Scientist: The target is an aminoglycoside adenylyltransferase domain-containing protein from Saccharopolyspora shandongensis.

Target sequence: MRGPAPGRLGLDPEPDRLRAWNLDQLNGHWRSWAEKSLSRKPPRKPLLPAHHVALARVLCPPRLHCTIATGQVITKESATEYALDTFAARWHPLIRMALAHRTGEPAPGGSPEPSELPRLAGEFTLELIADADHS

Starting minibinder: MKKAIKKYEKISKSGDKDSVDFLVALDMALETADKKQKKIIKKAMFLVLNGAKPEKIKKEKEKLRSSPKYKFAIEQLMN

Co-folded model of the target and the binder:
Amino acid sequence: MRGPAPGRLGLDPEPDRLRAWNLDQLNGHWRSWAEKSLSRKPPRKPLLPAHHVALARVLCPPRLHCTIATGQVITKESATEYALDTFAARWHPLIRMALAHRTGEPAPGGSPEPSELPRLAGEFTLELIADADHS
Amino acid sequence: MKKAIKKYEKISKSGDKDSVDFLVALDMALETADKKQKKIIKKAMFLVLNGAKPEKIKKEKEKLRSSPKYKFAIEQLMN
């Protein structure tokens, strides 16, 4: 199950509700994660590798941003193309690395260092949220 | 623990995207969970990491999906 589907609730104009719902998700859960990623306090006993978790999280906020901007709900794979078309070129190495990680491919040349990935994913997410709030 | 990380890396390299998505969603839910909920989430994470049978993992997914608090994490990260 995904978040609210258009027309499933049979209520008000779906674009405004869907936009508000996605903004709430970005400003709630995703902002919290991004801010913690910038704190530089690693978990004492992590169960998952921090850089893999960071890469897995890169492609989720662009899905929400796309729904806010266009009303369309897209997959994580489609979110990569959307993000490359939408966000500044400085983020493209991170976005491409996240796709490669998801598909099991080697990291592309010019990819960020693994130790920087939690911070970069958090910074990307906060910039994305700021952009979504002003659109 | 390093053993959990190595088990995750094996799952990730195998191309099991569903397990990876579920583990990452649980990790997200773990950050906002209270003490009781952390135990439940960690149990589900270790079931996946230790290669529990698909039907047992499906039962844990449904328990978490029925919880309003974790439904978002599951929905957003597993799609």

Nothing here has been made or measured; all structures and binding effects are computed predictions.

Is the interaction likely to be reinforced by Ala4Val and Lys17Tyr in the binder?

Colleague: No, it is likely undermined, and badly. In the starting design, our reference, Ala4 in helix 1 rests against the target's Leu47, while Lys17 in helix 2 only grazes the target's Arg102. With both mutations there is no reliable pose, so neither can be singled out.

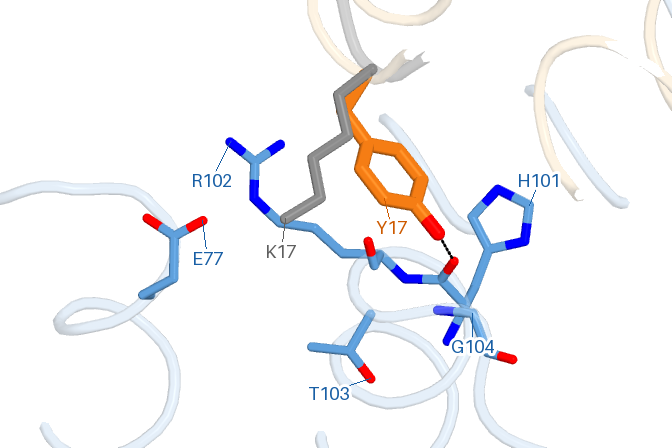
Lys17Tyr near the target's Glu77 and His101 to Gly104, with the old side chain gray, the new one orange and target residues blue. The close-ups each come from a single predicted structure, whose polar contacts are dashed; some don't hold up in repeat predictions, and the text doesn't count them.

Scientist: Does Ile5Gln improve binding?

Colleague: No, the prediction is a regression. Ile5, in helix 1, lies against Leu48 and Pro49 in a target loop. Glutamine keeps those contacts and hydrogen-bonds to the backbone of Pro46, but the binder's Leu23 loses Leu48. The new bond probably does not repay putting a polar group on a hydrophobic patch.

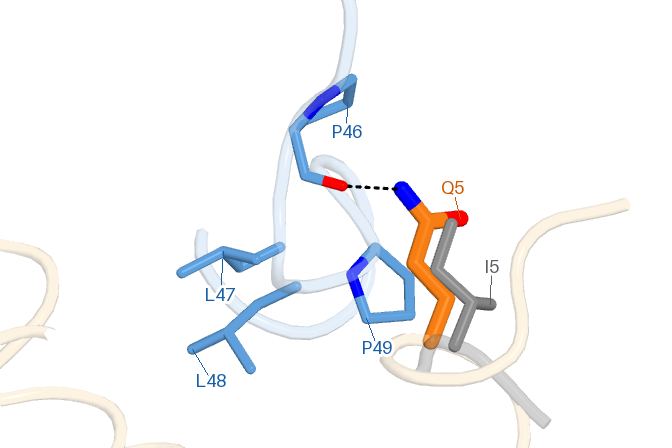
Ile5Gln beside the target's Pro46, Leu47, Leu48 and Pro49.

Scientist: Does Asp21Phe favour binding or disfavour it?

Colleague: The predictions favour it, and this design becomes the reference. Asp21, in helix 2, forms salt bridges with the target's Lys76 and Arg102. Phenylalanine gives those up to pack against Ala56 and Arg102. The binder's Tyr8 also gains a hydrogen bond to His52, and its Lys17 one to the backbone of Thr103. Covering this surface with a ring seems worth more than pairing charges, which water competes for.

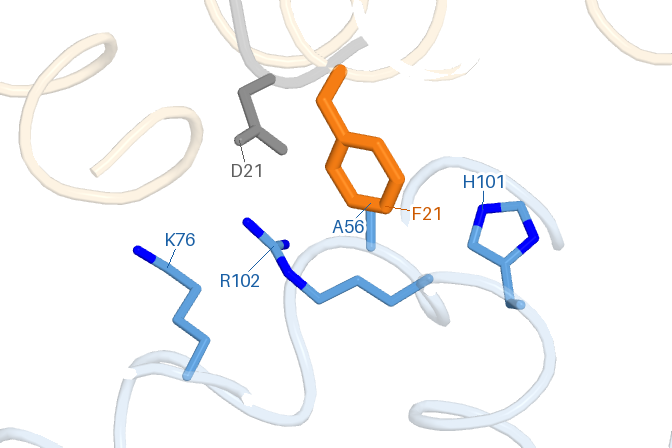
Asp21Phe with the target's Ala56, Lys76, His101 and Arg102.

Scientist: Is Leu23Ala likely to strengthen the interaction?

Colleague: No, it is predicted to weaken it greatly. Leu23, in helix 2, touches the target's Leu48, and with alanine no dependable pose emerges. Shortening the side chain may leave a cavity at the interface or within the binder.

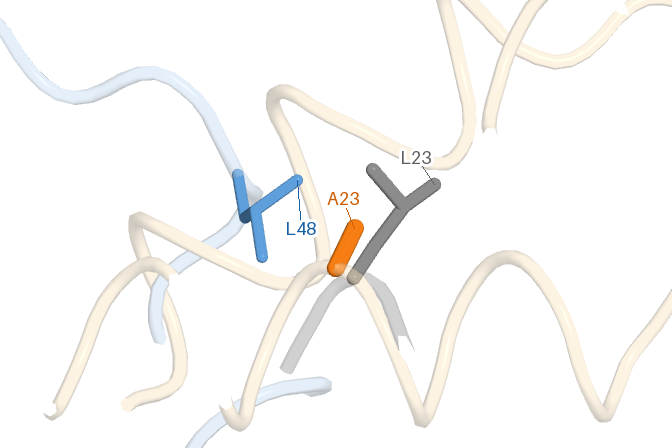
Leu23Ala, overlaid on the reference pose, with the target's Leu48.

Scientist: Is Leu23Phe an improvement?

Colleague: No, a large regression is predicted. Phenylalanine still meets the target's Leu48, but other contacts shift. The binder's helix 1 picks up new ones along the target loop, while its Ala4 and Phe46 lose Leu47 and its Lys17 stops packing against Thr103. The ring may be too bulky, so hydrophobicity alone seems insufficient.

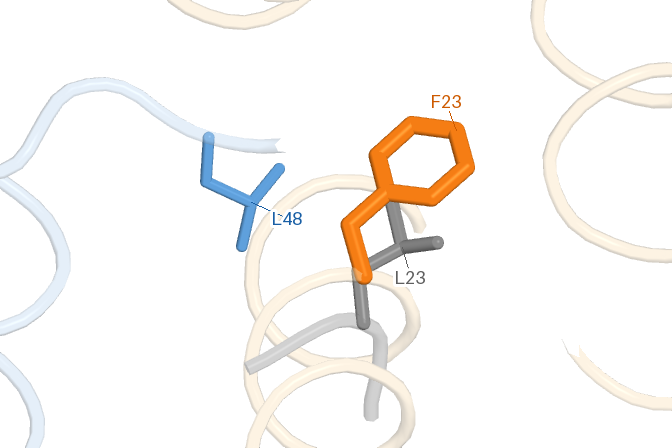
Leu23Phe beside the target's Leu48.

Scientist: Does Leu23Asp help binding or hinder it?

Colleague: It is expected to hinder it severely. Leucine's contact with the target's Leu48 gives way to a complex that cannot be placed with confidence. Burying a charge among hydrophobic side chains is costly, which may explain this.

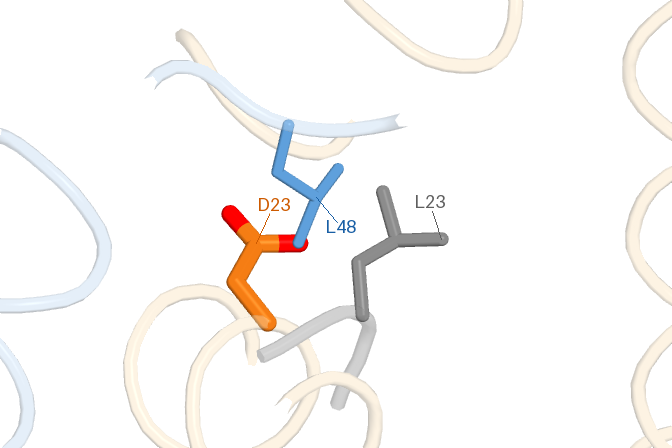
Leu23Asp, overlaid on the reference pose, with the target's Leu48.

Scientist: Are Lys17Thr and Met45Lys likely to reinforce the interaction?

Colleague: No, they likely undermine it heavily. Lys17 packs against the target's Thr103 and bonds to its backbone, while Met45, in helix 3, covers Leu47 and Leu48. The variant has no trustworthy pose. Threonine may be too short, and lysine brings charge to a greasy patch, but their effects cannot be separated.

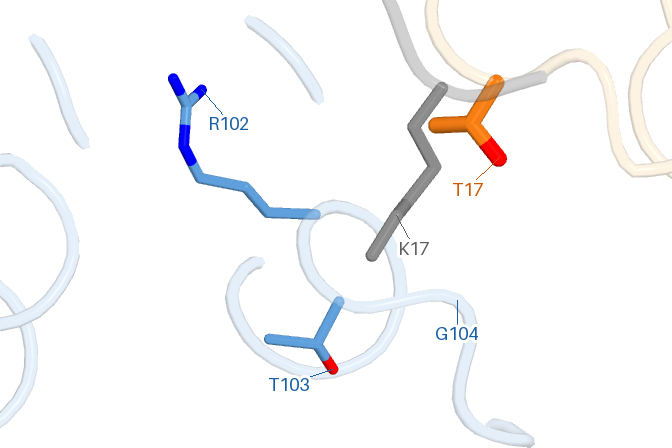
Lys17Thr, overlaid on the reference pose, with the target's Arg102, Thr103 and Gly104.

Scientist: Does Tyr8Arg represent an improvement?

Colleague: No, predicted binding is far worse. Tyr8, in helix 1, lies against the target's Leu48, Pro49 and His52. Arginine reaches the same residues but loses the hydrogen bond to His52. The binder's Ala4 and Ile5 also let go of Leu47 and Leu48, respectively. A flexible, charged chain seems a poor substitute for a flat ring with a hydroxyl.

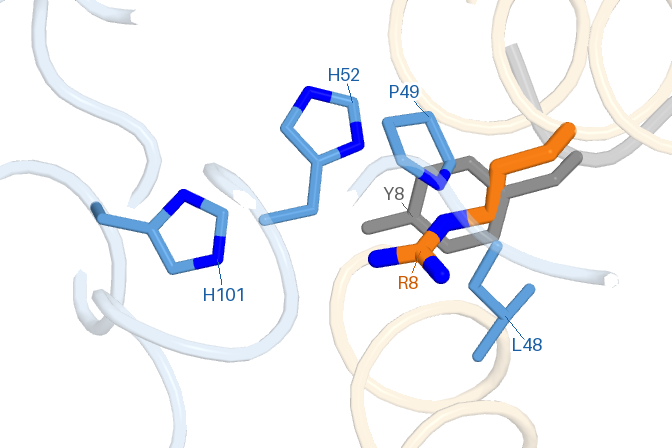
Tyr8Arg with the target's Leu48, Pro49, His52 and His101.

Scientist: Does Phe46Ser favour binding or disfavour it?

Colleague: It disfavours it in the predictions. Phe46, in helix 3, leans on the target's Leu47, whereas serine makes no lasting contact, presumably leaving that leucine less covered. The salt bridge from the binder's Glu75 to Arg63 also disappears.

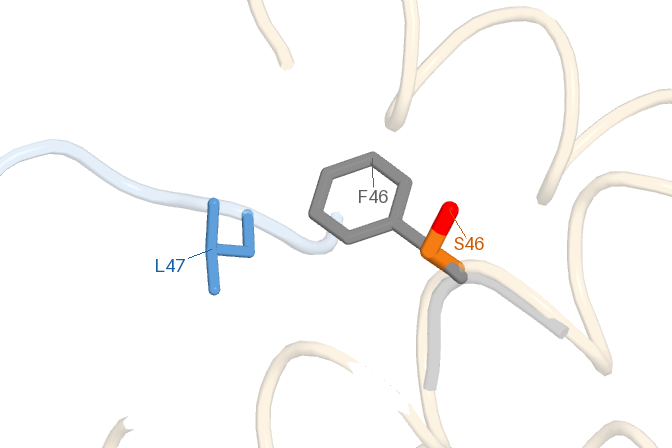
Phe46Ser near the target's Leu47.

Scientist: Is the interaction likely to be reinforced by Leu23Asn?

Colleague: No, it is likely much weakened. Where leucine meets the target's Leu48, asparagine yields no reliable pose. It is neutral and close to leucine in size, so taken with alanine, phenylalanine and aspartate, it suggests this position needs both leucine's shape and its hydrophobicity.

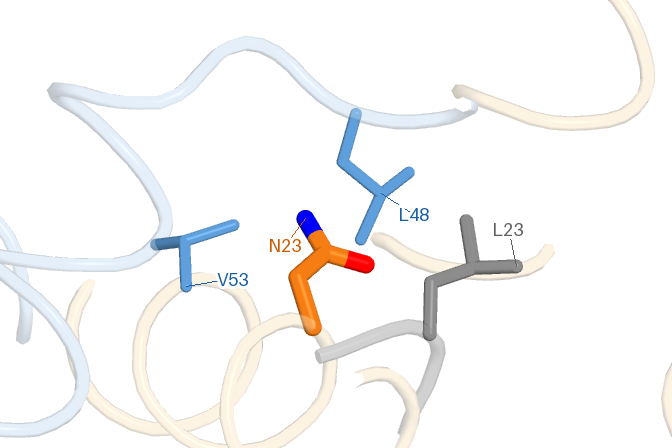
Leu23Asn, overlaid on the reference pose, with the target's Leu48 and Val53.

Scientist: Do Val24Leu and Leu77Ile improve binding?

Colleague: Yes, a large improvement is predicted, and this design becomes the reference. Val24, in helix 2, touches only the target's Ala56; leucine extends to Leu48, His52 and Val53 as well. In helix 5, Ile77 keeps leucine's contact with Ala56, drops Cys60 and gains a backbone hydrogen bond to Arg102. Fuller hydrophobic packing is a plausible cause, though neither mutation can take the credit alone. The binder's Leu23 no longer touches Leu48, so its importance may lie partly in supporting the binder's own fold.

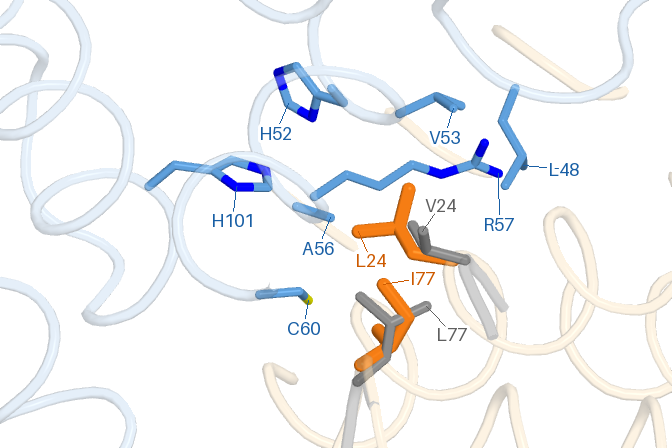
Val24Leu and Leu77Ile with the target's Leu48, His52, Val53, Ala56, Arg57, Cys60 and His101.

Scientist: Do Met45Glu and Phe72Ile help or hinder?

Colleague: They hinder predicted binding greatly. Glu45 only brushes the target's Leu47 and Leu48, which methionine covers, and the binder's Phe46 loses Leu47 too. In helix 5, Phe72 rests on the target's Gln25 and His29, while isoleucine scarcely reaches Gln25. Packing thins at both sites, so either mutation could be responsible.

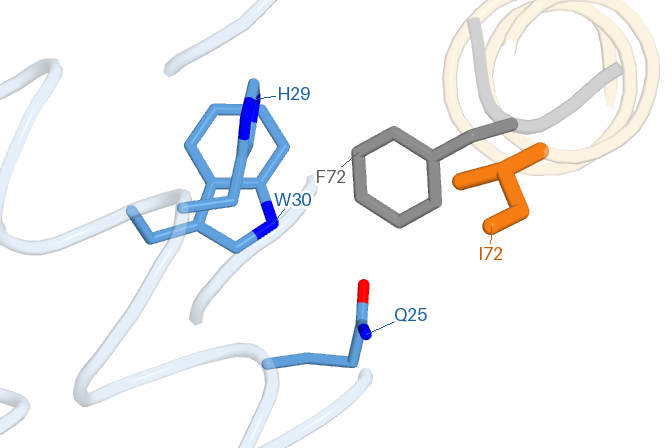
Phe72Ile near the target's Gln25, His29 and Trp30.

Scientist: Are Asp27Glu and Lys71Ile likely to strengthen the interaction?

Colleague: No, they likely leave it about as it is, and the reference stays. Asp27, in helix 2, touches the target's Leu48 and pairs with Arg57. The longer glutamate keeps Leu48, pairs with Arg44 instead, touches Pro46 and bonds to the backbone of Leu47. The binder's Leu30 gains Leu47 while its Ala4 and Phe46 lose it, so the changes may cancel. Position 71, in helix 5, has no stable target contact with either side chain.

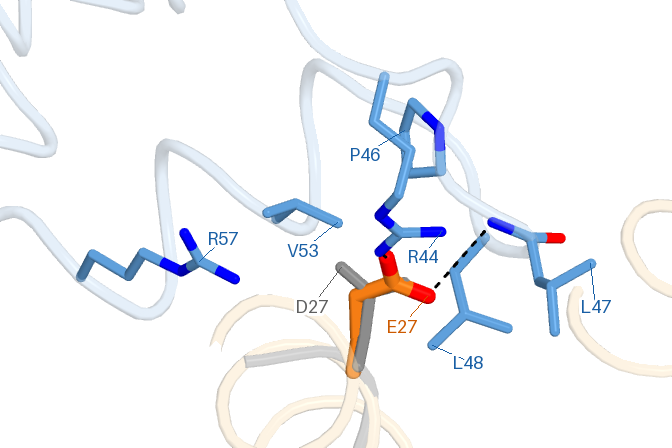
Asp27Glu with the target's Arg44, Pro46, Leu47, Leu48, Val53 and Arg57.

Scientist: Does the design with Glu9Leu and Glu75Thr bind better?

Colleague: No, predicted binding is neither better nor worse, so neither mutation is kept. In helix 1, Leu9 settles against the target's Pro49, which glutamate hardly touches. In helix 5, Thr75 gives up glutamate's salt bridge and only skims the target's Arg63. A gain may offset a loss, or both may matter little.

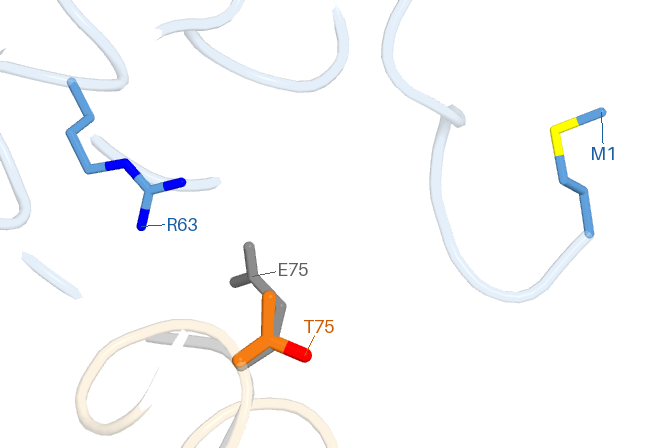
Glu75Thr with the target's Met1 and Arg63.

Scientist: Do Ala4Val and Glu31Trp favour binding or disfavour it?

Colleague: The predictions disfavour the pair. Val4 only grazes the target's Leu47 and Leu48, where alanine sits against Leu47. In helix 2, Trp31 trades glutamate's salt bridge to Arg57 for packing against Arg44 and Pro46. The binder's Asp27 and Leu30 gain contacts with Leu47, but its Phe46 loses one. Both designs containing Val4 fare worse, yet each carries another mutation, so valine is only a suspect.

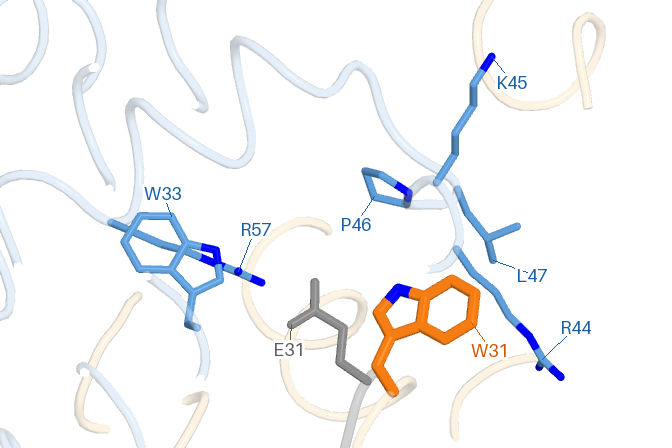
Glu31Trp with the target's Trp33, Arg44 to Leu47, and Arg57.

Scientist: Is Met28Tyr likely to reinforce the interaction?

Colleague: No, it likely undermines it. Met28, in helix 2, fits against the target's His29, Trp30 and Arg57. Tyrosine keeps these and adds a hydrogen bond to His29. However, the binder's Phe72 loses Gln25 and His29, and its Gln76 loses a hydrogen bond to Trp30. The rigid ring may crowd helix 5 where flexible methionine fits.

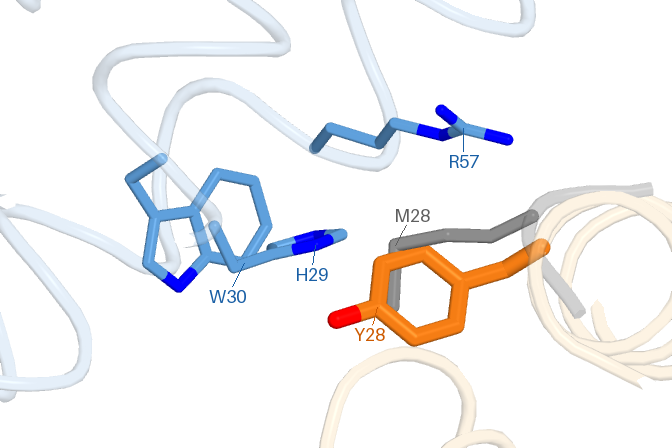
Met28Tyr with the target's His29, Trp30 and Arg57.

Scientist: Which design is best overall?

Colleague: The one carrying Asp21Phe, Val24Leu and Leu77Ile. It is predicted to bind far better than the starting design, with a confidently modelled interface.

Final sequence: MKKAIKKYEKISKSGDKDSVFFLLALDMALETADKKQKKIIKKAMFLVLNGAKPEKIKKEKEKLRSSPKYKFAIEQIMN

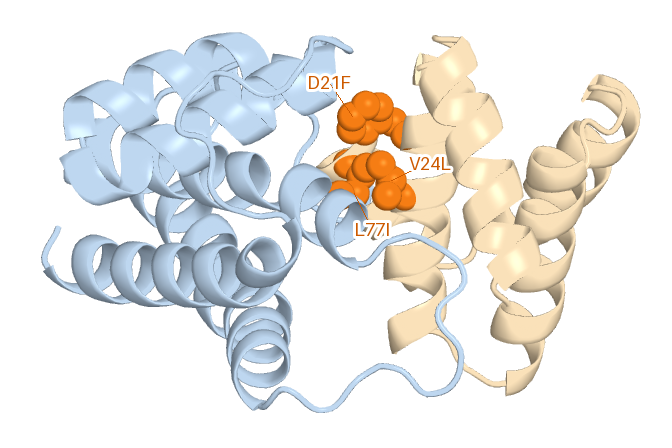
The whole final complex, with the target pale blue, the binder pale orange and side chains that differ from the start as orange spheres.

Scientist: What does this target want from a binder?

Colleague: The predictions favour close hydrophobic packing on two neighbouring surfaces. The target's Leu47, Leu48 and Pro49 loop is covered by the binder's small Ala4, aliphatic Ile5 and Met45, and aromatic Tyr8 and Phe46, with Tyr8 also bonding to His52. Around the target's Ala56, they favour a ring at binder position 21 and the combination of Leu24 and Ile77. Binder position 23 does best with leucine, and position 28 prefers flexible methionine to tyrosine, beside Phe72 on the target's Gln25 and His29.

Polar contacts complete the interface: the binder's Lys17 reaches the backbone of Thr103, and its Asp27 and Glu31 pair with Arg57. Binder positions 9, 27, 71 and 75 appear more tolerant, at least in the pairs tried.

The predictions argue against polar or charged side chains facing the leucine loop at binder positions 5, 8, 23 and 46, and probably 45. They also disfavour shrinking Leu23, and rings at 23 or 28. An added hydrogen bond does not appear worthwhile when it costs the packing around it.